Minibinder design against ferrous iron transport protein A

The target is bacterial ferrous iron transport protein A.

Target sequence: MKSLKESKCGETVTVQKLLGEGALKRRIMDMGITKGTSVYIRKVAPLGDPVEITVRGYELSIRKGDAENILVG

Starting binder: GPSPESKRALREVKRAGERILRELLAGRNLDLEFTASFLLDSPDTEDGRFRLSIRDRRTDRPAAEVLPESDFAGGRQEARVREAVERILRQYFQ

A model of the two together, with the target as the first chain:
Amino acid sequence: MKSLKESKCGETVTVQKLLGEGALKRRIMDMGITKGTSVYIRKVAPLGDPVEITVRGYELSIRKGDAENILVG
Amino acid sequence: GPSPESKRALREVKRAGERILRELLAGRNLDLEFTASFLLDSPDTEDGRFRLSIRDRRTDRPAAEVLPESDFAGGRQEARVREAVERILRQYFQ
Repeated sequence: MKSLKESKCGETVTVQKLLGEGALKRRIMDMGITKGTSVYIRKVAPLGDPVEITVRGYELSIRKGDAENILVG
Repeated sequence: GPSPESKRALREVKRAGERILRELLAGRNLDLEFTASFLLDSPDTEDGRFRLSIRDRRTDRPAAEVLPESDFAGGRQEARVREAVERILRQYFQ
């Protein structure tokens, strides 16, 4: 199981698990990223930061430190 | 997730930024793309933030600015988008 950070441009992945605790996990969930959520990888910057995705019909940029806490399949 | 109002604001910012960039580049031989998104970040701020970026489609290298959503509220939205696009363009060509 890989994280969103290791995902490639053009992939559609499904959220499997959120790592971490407290405020970080809450913010990820508040943006609608939960187990079963479909995520399209729009762009990955050359340094892996940020990861640009489409989720639930809107565009979201995620810093690599947050993306590595979102496991996908 | 983002409120319907925040989603609408982002769409309006994206549309305005695309138009403004096109205007600023009229007659220039440049292939630049404007994009805008919400930003998920780690700081404990209560204001949502947008990431506005301009990218060369050939090299895929962006220049970007992160701004609070509130900068784009109300009747000064287009002016604020224009200011941001101009700042990002200057950054891009340095």

All structures and effects on binding described here are computed predictions, presumably reasonable but not measured.

The first candidate changes the binder by F38L and S42D. F38, on the first strand, lies against target Y58 and forms backbone hydrogen bonds with target E59 and S61. The backbone of loop residue S42 bonds to target R27. This variant is predicted to bind about equally well, so the starting design remains the parent. L38 preserves the phenylalanine's contacts, suggesting that a ring is optional here, while D42 makes no lasting contact.

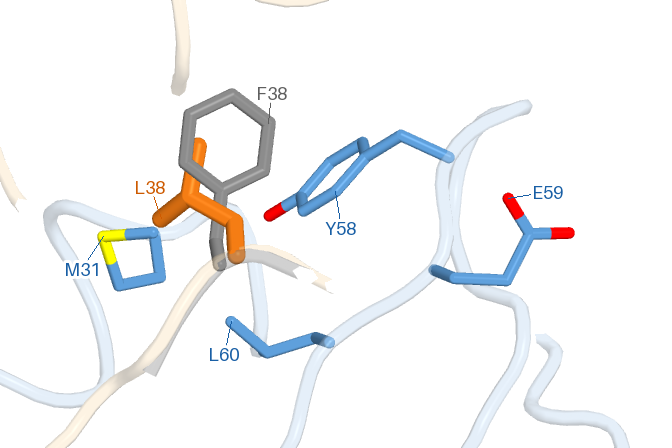
F38L near target M31, Y58, E59 and L60, with the old side chain gray, the new one orange and target residues blue. Here and below, any dashes link polar atoms that lie close in one sampled model; the description keeps to bonds found in a majority of the models.

Next come G48Q and R51Y. Loop residue G48 has no regular partner, while R51, on the second strand, touches target P50 and forms a salt bridge with target E52. Binding is expected to increase, and this candidate becomes the parent. Q48 hydrogen-bonds to target R27, and Y51 gives up the salt bridge to rest against target P50 and S61. Either the new bond or the ring's fit against proline could be responsible.

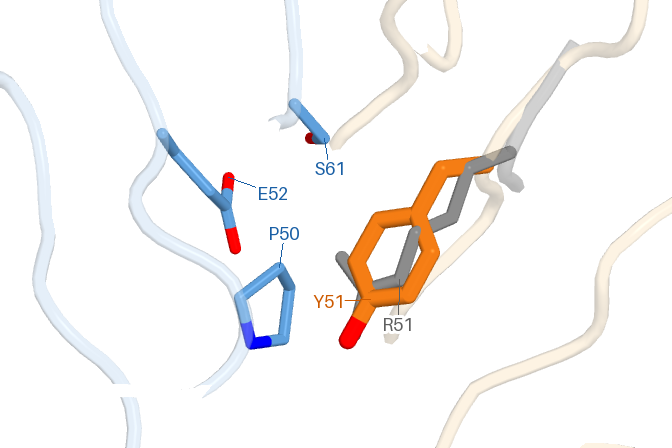
R51Y with target P50, E52 and S61.

L10A shortens a residue in the first helix that only grazes target E59. The binder is expected to bind just as tightly, and the parent stays. A10 is out of contact, but the leucine apparently contributes little to the interface anyway.

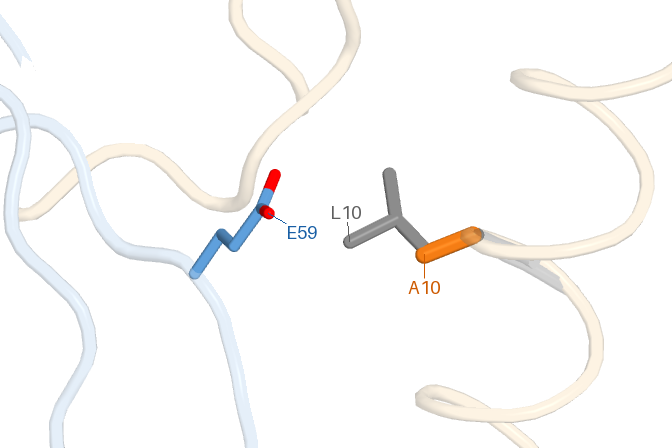
L10A beside target E59.

S37I replaces a first-strand serine that touches target E59 and L60 and hydrogen-bonds to target S61. The variant is predicted to bind worse and is dropped. I37 contacts target E52, E59 and S61 but has no hydroxyl for the hydrogen bond. A small polar side chain likely suits these polar neighbors better.

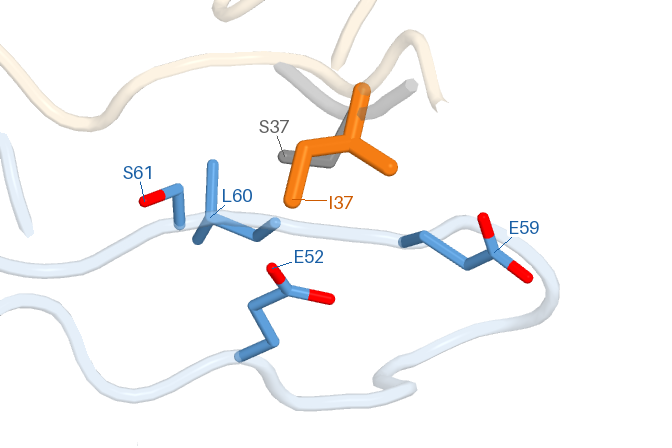
S37I among target E52, E59, L60 and S61.

K7N, L39V, D41E and D60S come together. K7, in the first helix, rests on target Y58, and strand residue L39 on target S61. Binder D41 brushes target R27, and binder D60 brushes target K43, V44 and P46. Binding is expected to decrease, so the parent is kept. N7 and V39 make only faint contact, E41 remains marginal and S60 loses touch. The shorter side chains at 7 and 39 are plausible causes, though neither is tested alone.

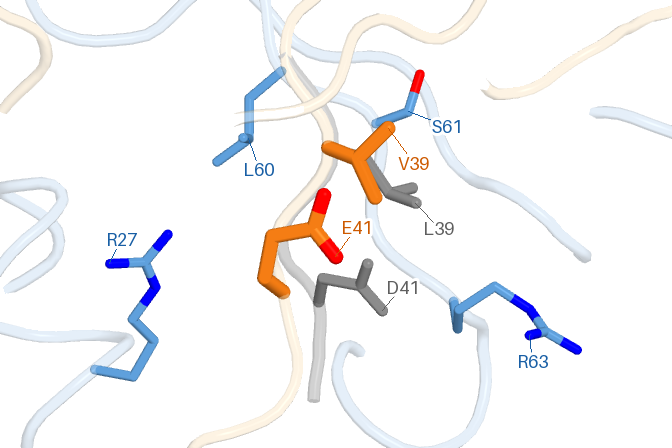
L39V and D41E with target R27, L60, S61 and R63.

G1M adds a side chain at the binder's N-terminus, where glycine makes a backbone hydrogen bond with target D30. With G1M, the binder is expected to bind more tightly, and the change is carried forward. M1 retains that bond and also lies against target R56. The added nonpolar contact likely explains the gain.

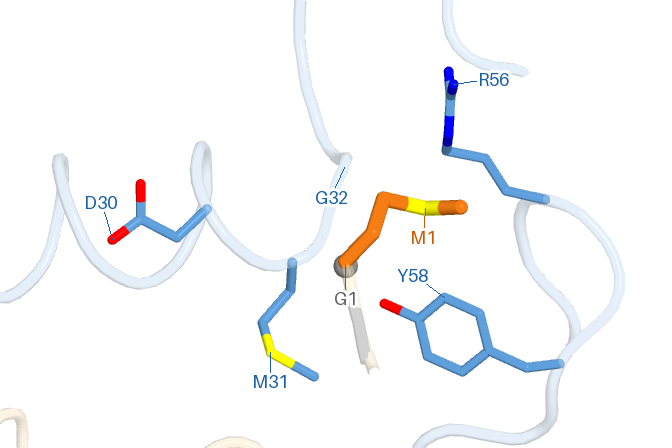
G1M with target D30, M31, G32, R56 and Y58.

Another candidate combines K7Y, E33Q, A36V and L40H. K7 touches target Y58, while on the first strand E33 forms a salt bridge with target K43 and A36 grazes target E59. Loop residue L40 nestles against target R27, I28 and I62, its backbone bonded to target S61. This variant is predicted to bind far worse and is set aside. Y7 and V36 keep similar contacts, but Q33 loses the salt bridge. H40 touches target R27 and M31, giving up both isoleucines and the backbone bond. Histidine may be too polar for this hydrophobic spot, although the lost charge at 33 could also matter.

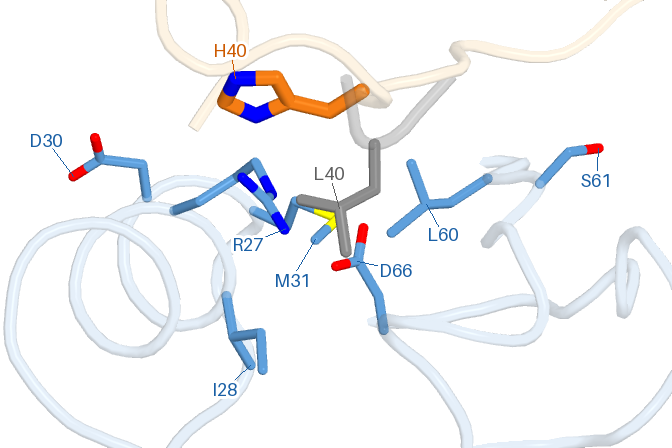
L40H with target R27, I28, M31, S61 and nearby residues.

F38Y and P43L alter the strand residue next to target Y58 and a loop proline that touches target A23. Binding is expected to fall relative to the parent, which stays. Y38 keeps the backbone bonds and adds target M31, but L43 makes no lasting contact and binder K7 leaves target Y58. The cost could come from losing the proline or from placing a hydroxyl among nonpolar groups.

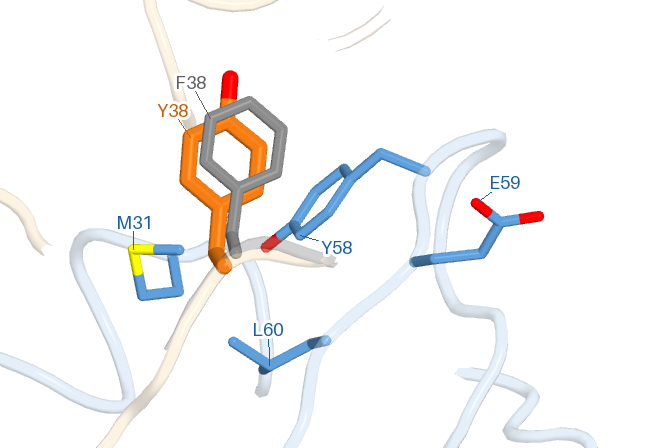
F38Y with target M31, Y58, E59 and L60.

F38I, Y51F, D60G and P62G are tried together. F38 lies against target Y58, and Y51 against target P50 and S61. On the binder's third strand, D60 skims target V44 and P46, and P62 rests on target P46. The binder is expected to bind more tightly, and all four changes enter the parent. I38 keeps the backbone bonds and adds target L60, F51 adds target A45, and both glycines only brush target P46. Closer nonpolar packing at 38 and 51 is a reasonable explanation, but no single change can be credited.

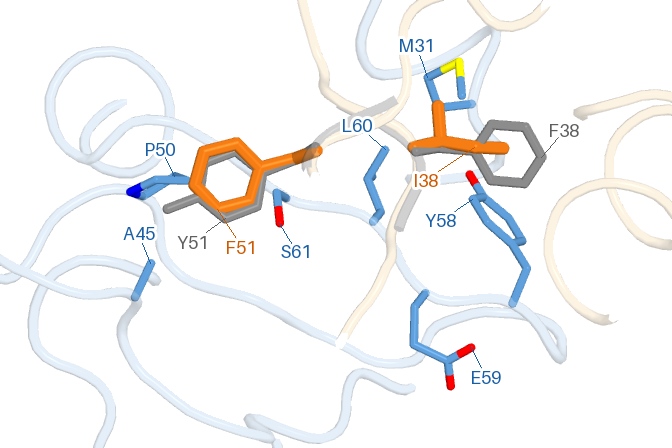
F38I and Y51F with target A45, P50, Y58, L60 and their neighbors.

I38P and R55Y follow. I38 touches target Y58 and L60 and pairs its backbone with target E59 and S61. R55, on the second strand, hydrogen-bonds to the backbone of target V44 but sits against the like charge of target K43. The variant is predicted to bind much worse, and the parent is unchanged. P38 keeps the side-chain contacts but loses the bond to target E59, as proline has no amide hydrogen to donate. Weakened strand pairing likely hurts, and Y55 also falls out of contact.

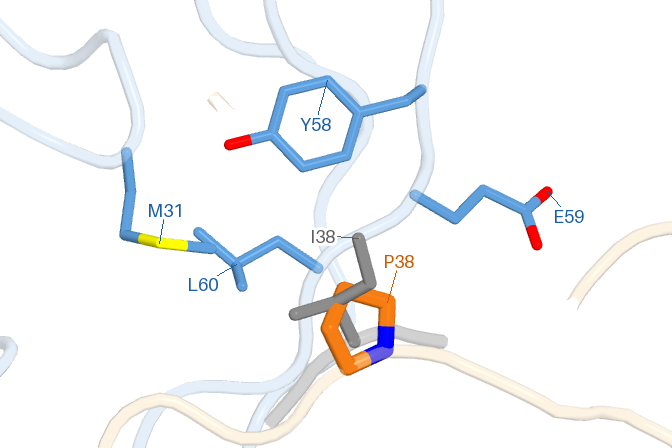
I38P with target M31, Y58, E59 and L60.

F51E puts an acid in place of the ring that covers target A45, P50 and S61. Binding is expected to decrease, and the change is not kept. E51 hydrogen-bonds to target S61 but leaves the alanine and proline. That bond apparently cannot make up for the lost nonpolar contact.

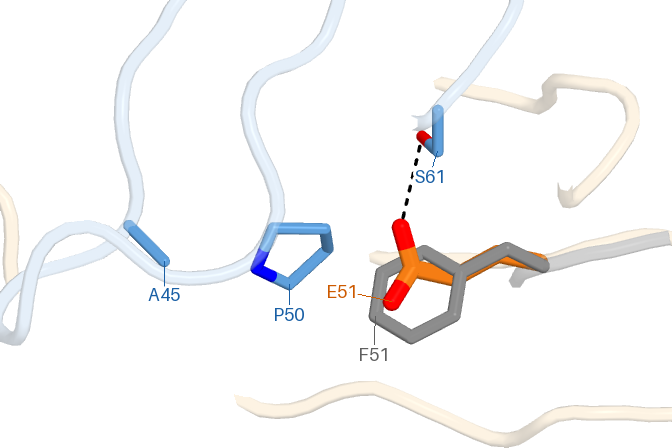
F51E with target A45, P50 and S61.

The next candidate carries M1K, K14E, A36P and F51Y. M1 touches target R56, helix residue K14 forms a salt bridge with target E59, A36 grazes target E52 and E59, and F51 covers target A45, P50 and S61. The binder is expected to bind far less tightly, so the parent stands. K1 loses target R56, E14 loses the salt bridge, and Y51 trades target A45 for E52. P36 still grazes target E59, but nearby binder I38 loses target Y58. Like-charge repulsion at 1 and 14 and a proline distorting the strand could each contribute.

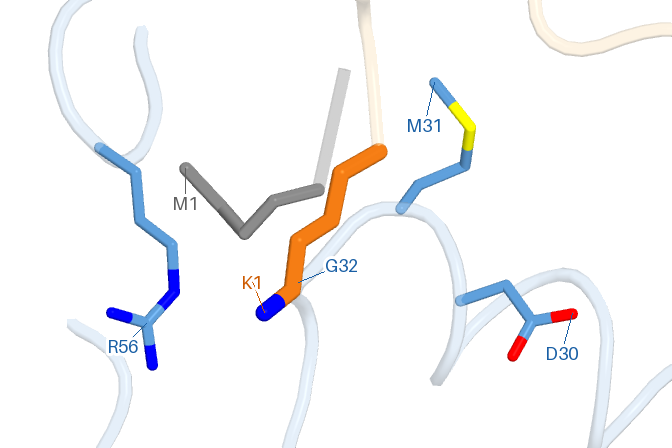
M1K with target D30, M31, G32 and R56.

K14I and I38L replace the lysine paired with target E59 and the isoleucine against target Y58 and L60. This variant is predicted to bind about as well as the parent, which is retained. I14 only skims target E59, while L38 keeps the backbone bonds and exchanges target L60 for M31. Binder E33 also loses its salt bridge with target K43. Unless the effects offset each other, neither salt bridge seems essential.

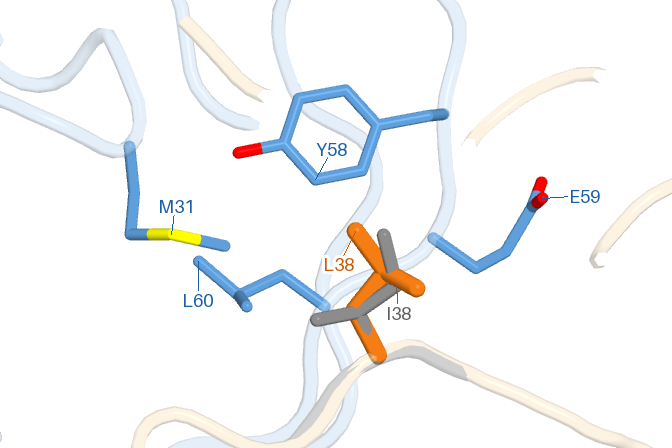
I38L with target M31, Y58, E59 and L60.

L40K and D41E alter the loop after the first strand, where L40 sits against target R27, I28 and I62 and D41 brushes target R27. Binding is expected to drop sharply, and the candidate is discarded. The prediction gives no reliable placement of the binder, so new contacts cannot be read. L40K is the likelier cause, since it puts a positive charge at a hydrophobic spot beside an arginine, but it is not tested alone.

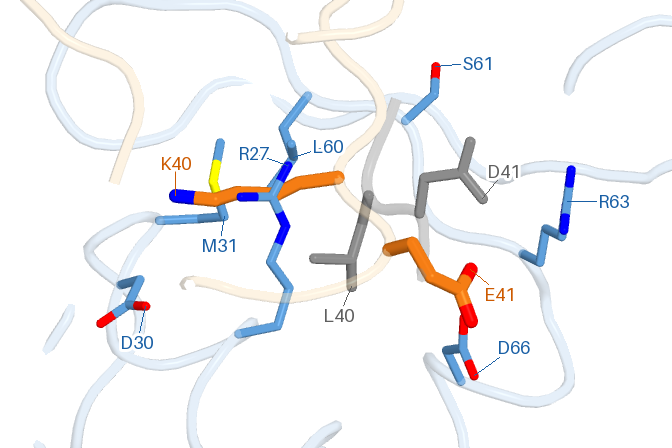
L40K and D41E, laid onto the parent's pose, with target R27, M31, S61, R63 and nearby residues.

F51D swaps the ring over target A45, P50 and S61 for a short acid. With F51D, the binder is expected to bind less tightly, and the parent keeps its phenylalanine. D51 hardly reaches target P50 and S61. As with glutamate, the likely cost is leaving a nonpolar patch uncovered.

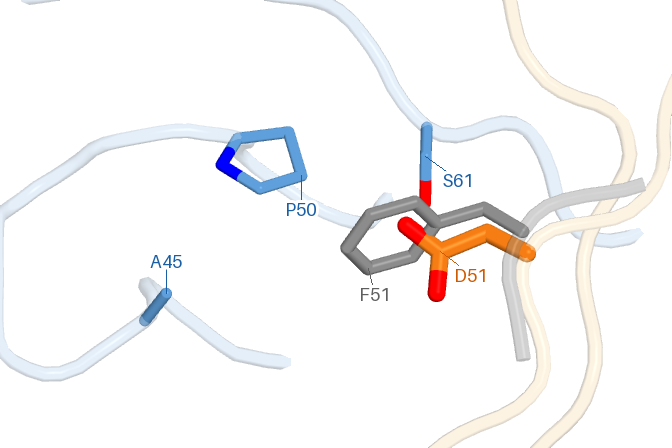
F51D with target A45, P50 and S61.

T35S and R55T change neighboring strands. T35 hydrogen-bonds to target E52, and R55 bonds to the backbone of target V44 while crowding target K43. The variant is predicted to bind better and becomes the parent. S35 hydrogen-bonds to target R42 and K43, and T55 to target K43. Relieving charge repulsion while offering hydroxyls to this basic patch likely helps, though the two changes cannot be separated.

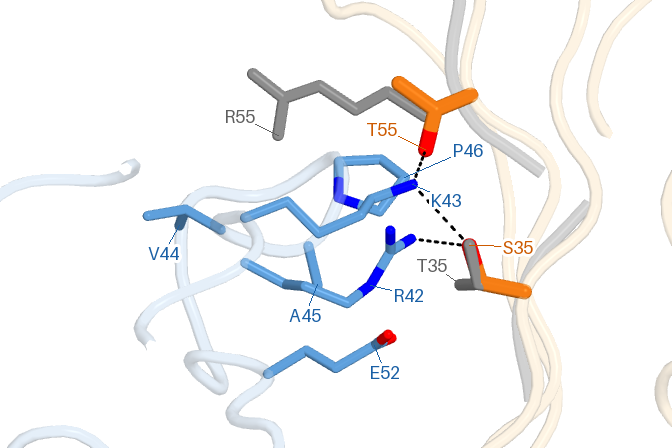
T35S and R55T with target R42, K43, V44, E52 and nearby residues.

That candidate is the best overall, with a confidently modelled interface and predicted binding far better than the start. It carries G1M, T35S, F38I, G48Q, R51F, R55T, D60G and P62G.

Final binder: MPSPESKRALREVKRAGERILRELLAGRNLDLEFSASILLDSPDTEDQRFFLSITDRRTGRGAAEVLPESDFAGGRQEARVREAVERILRQYFQ

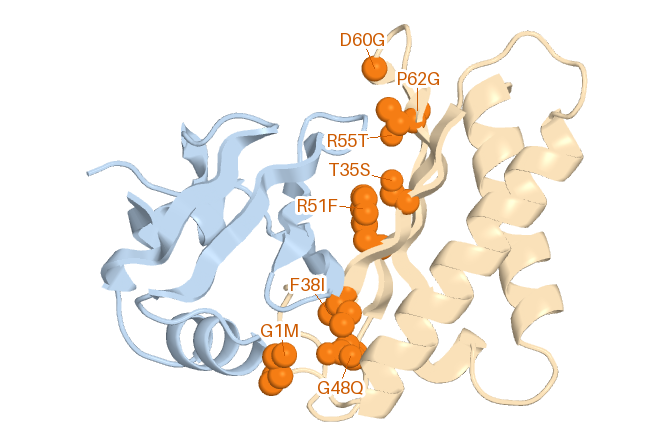
The final complex, with the target pale blue, the binder pale orange and side chains that differ from the start as orange spheres.

The predictions favor a binder whose backbone at 38 and 40 pairs with target E59 and S61. Along that stretch they favor serine at 37 for target S61, a nonpolar residue such as isoleucine or leucine at 38 for target M31, Y58 and L60, and leucine at 40 for target R27 and I62. Around it, they favor methionine at 1 against target R56, phenylalanine at 51 over target A45 and P50, and small hydroxyl side chains at 35 and 55 by target R42 and K43. Binder positions 10 and 14 appear more tolerant, although an acid at 14 is suspect.

The predictions disfavor isoleucine at 37 and acids at 51, each tested alone. On the less direct evidence of combined changes, they also argue against proline in the pairing strand, polar or charged residues at 40, and like charges facing target K43, R56 or E59.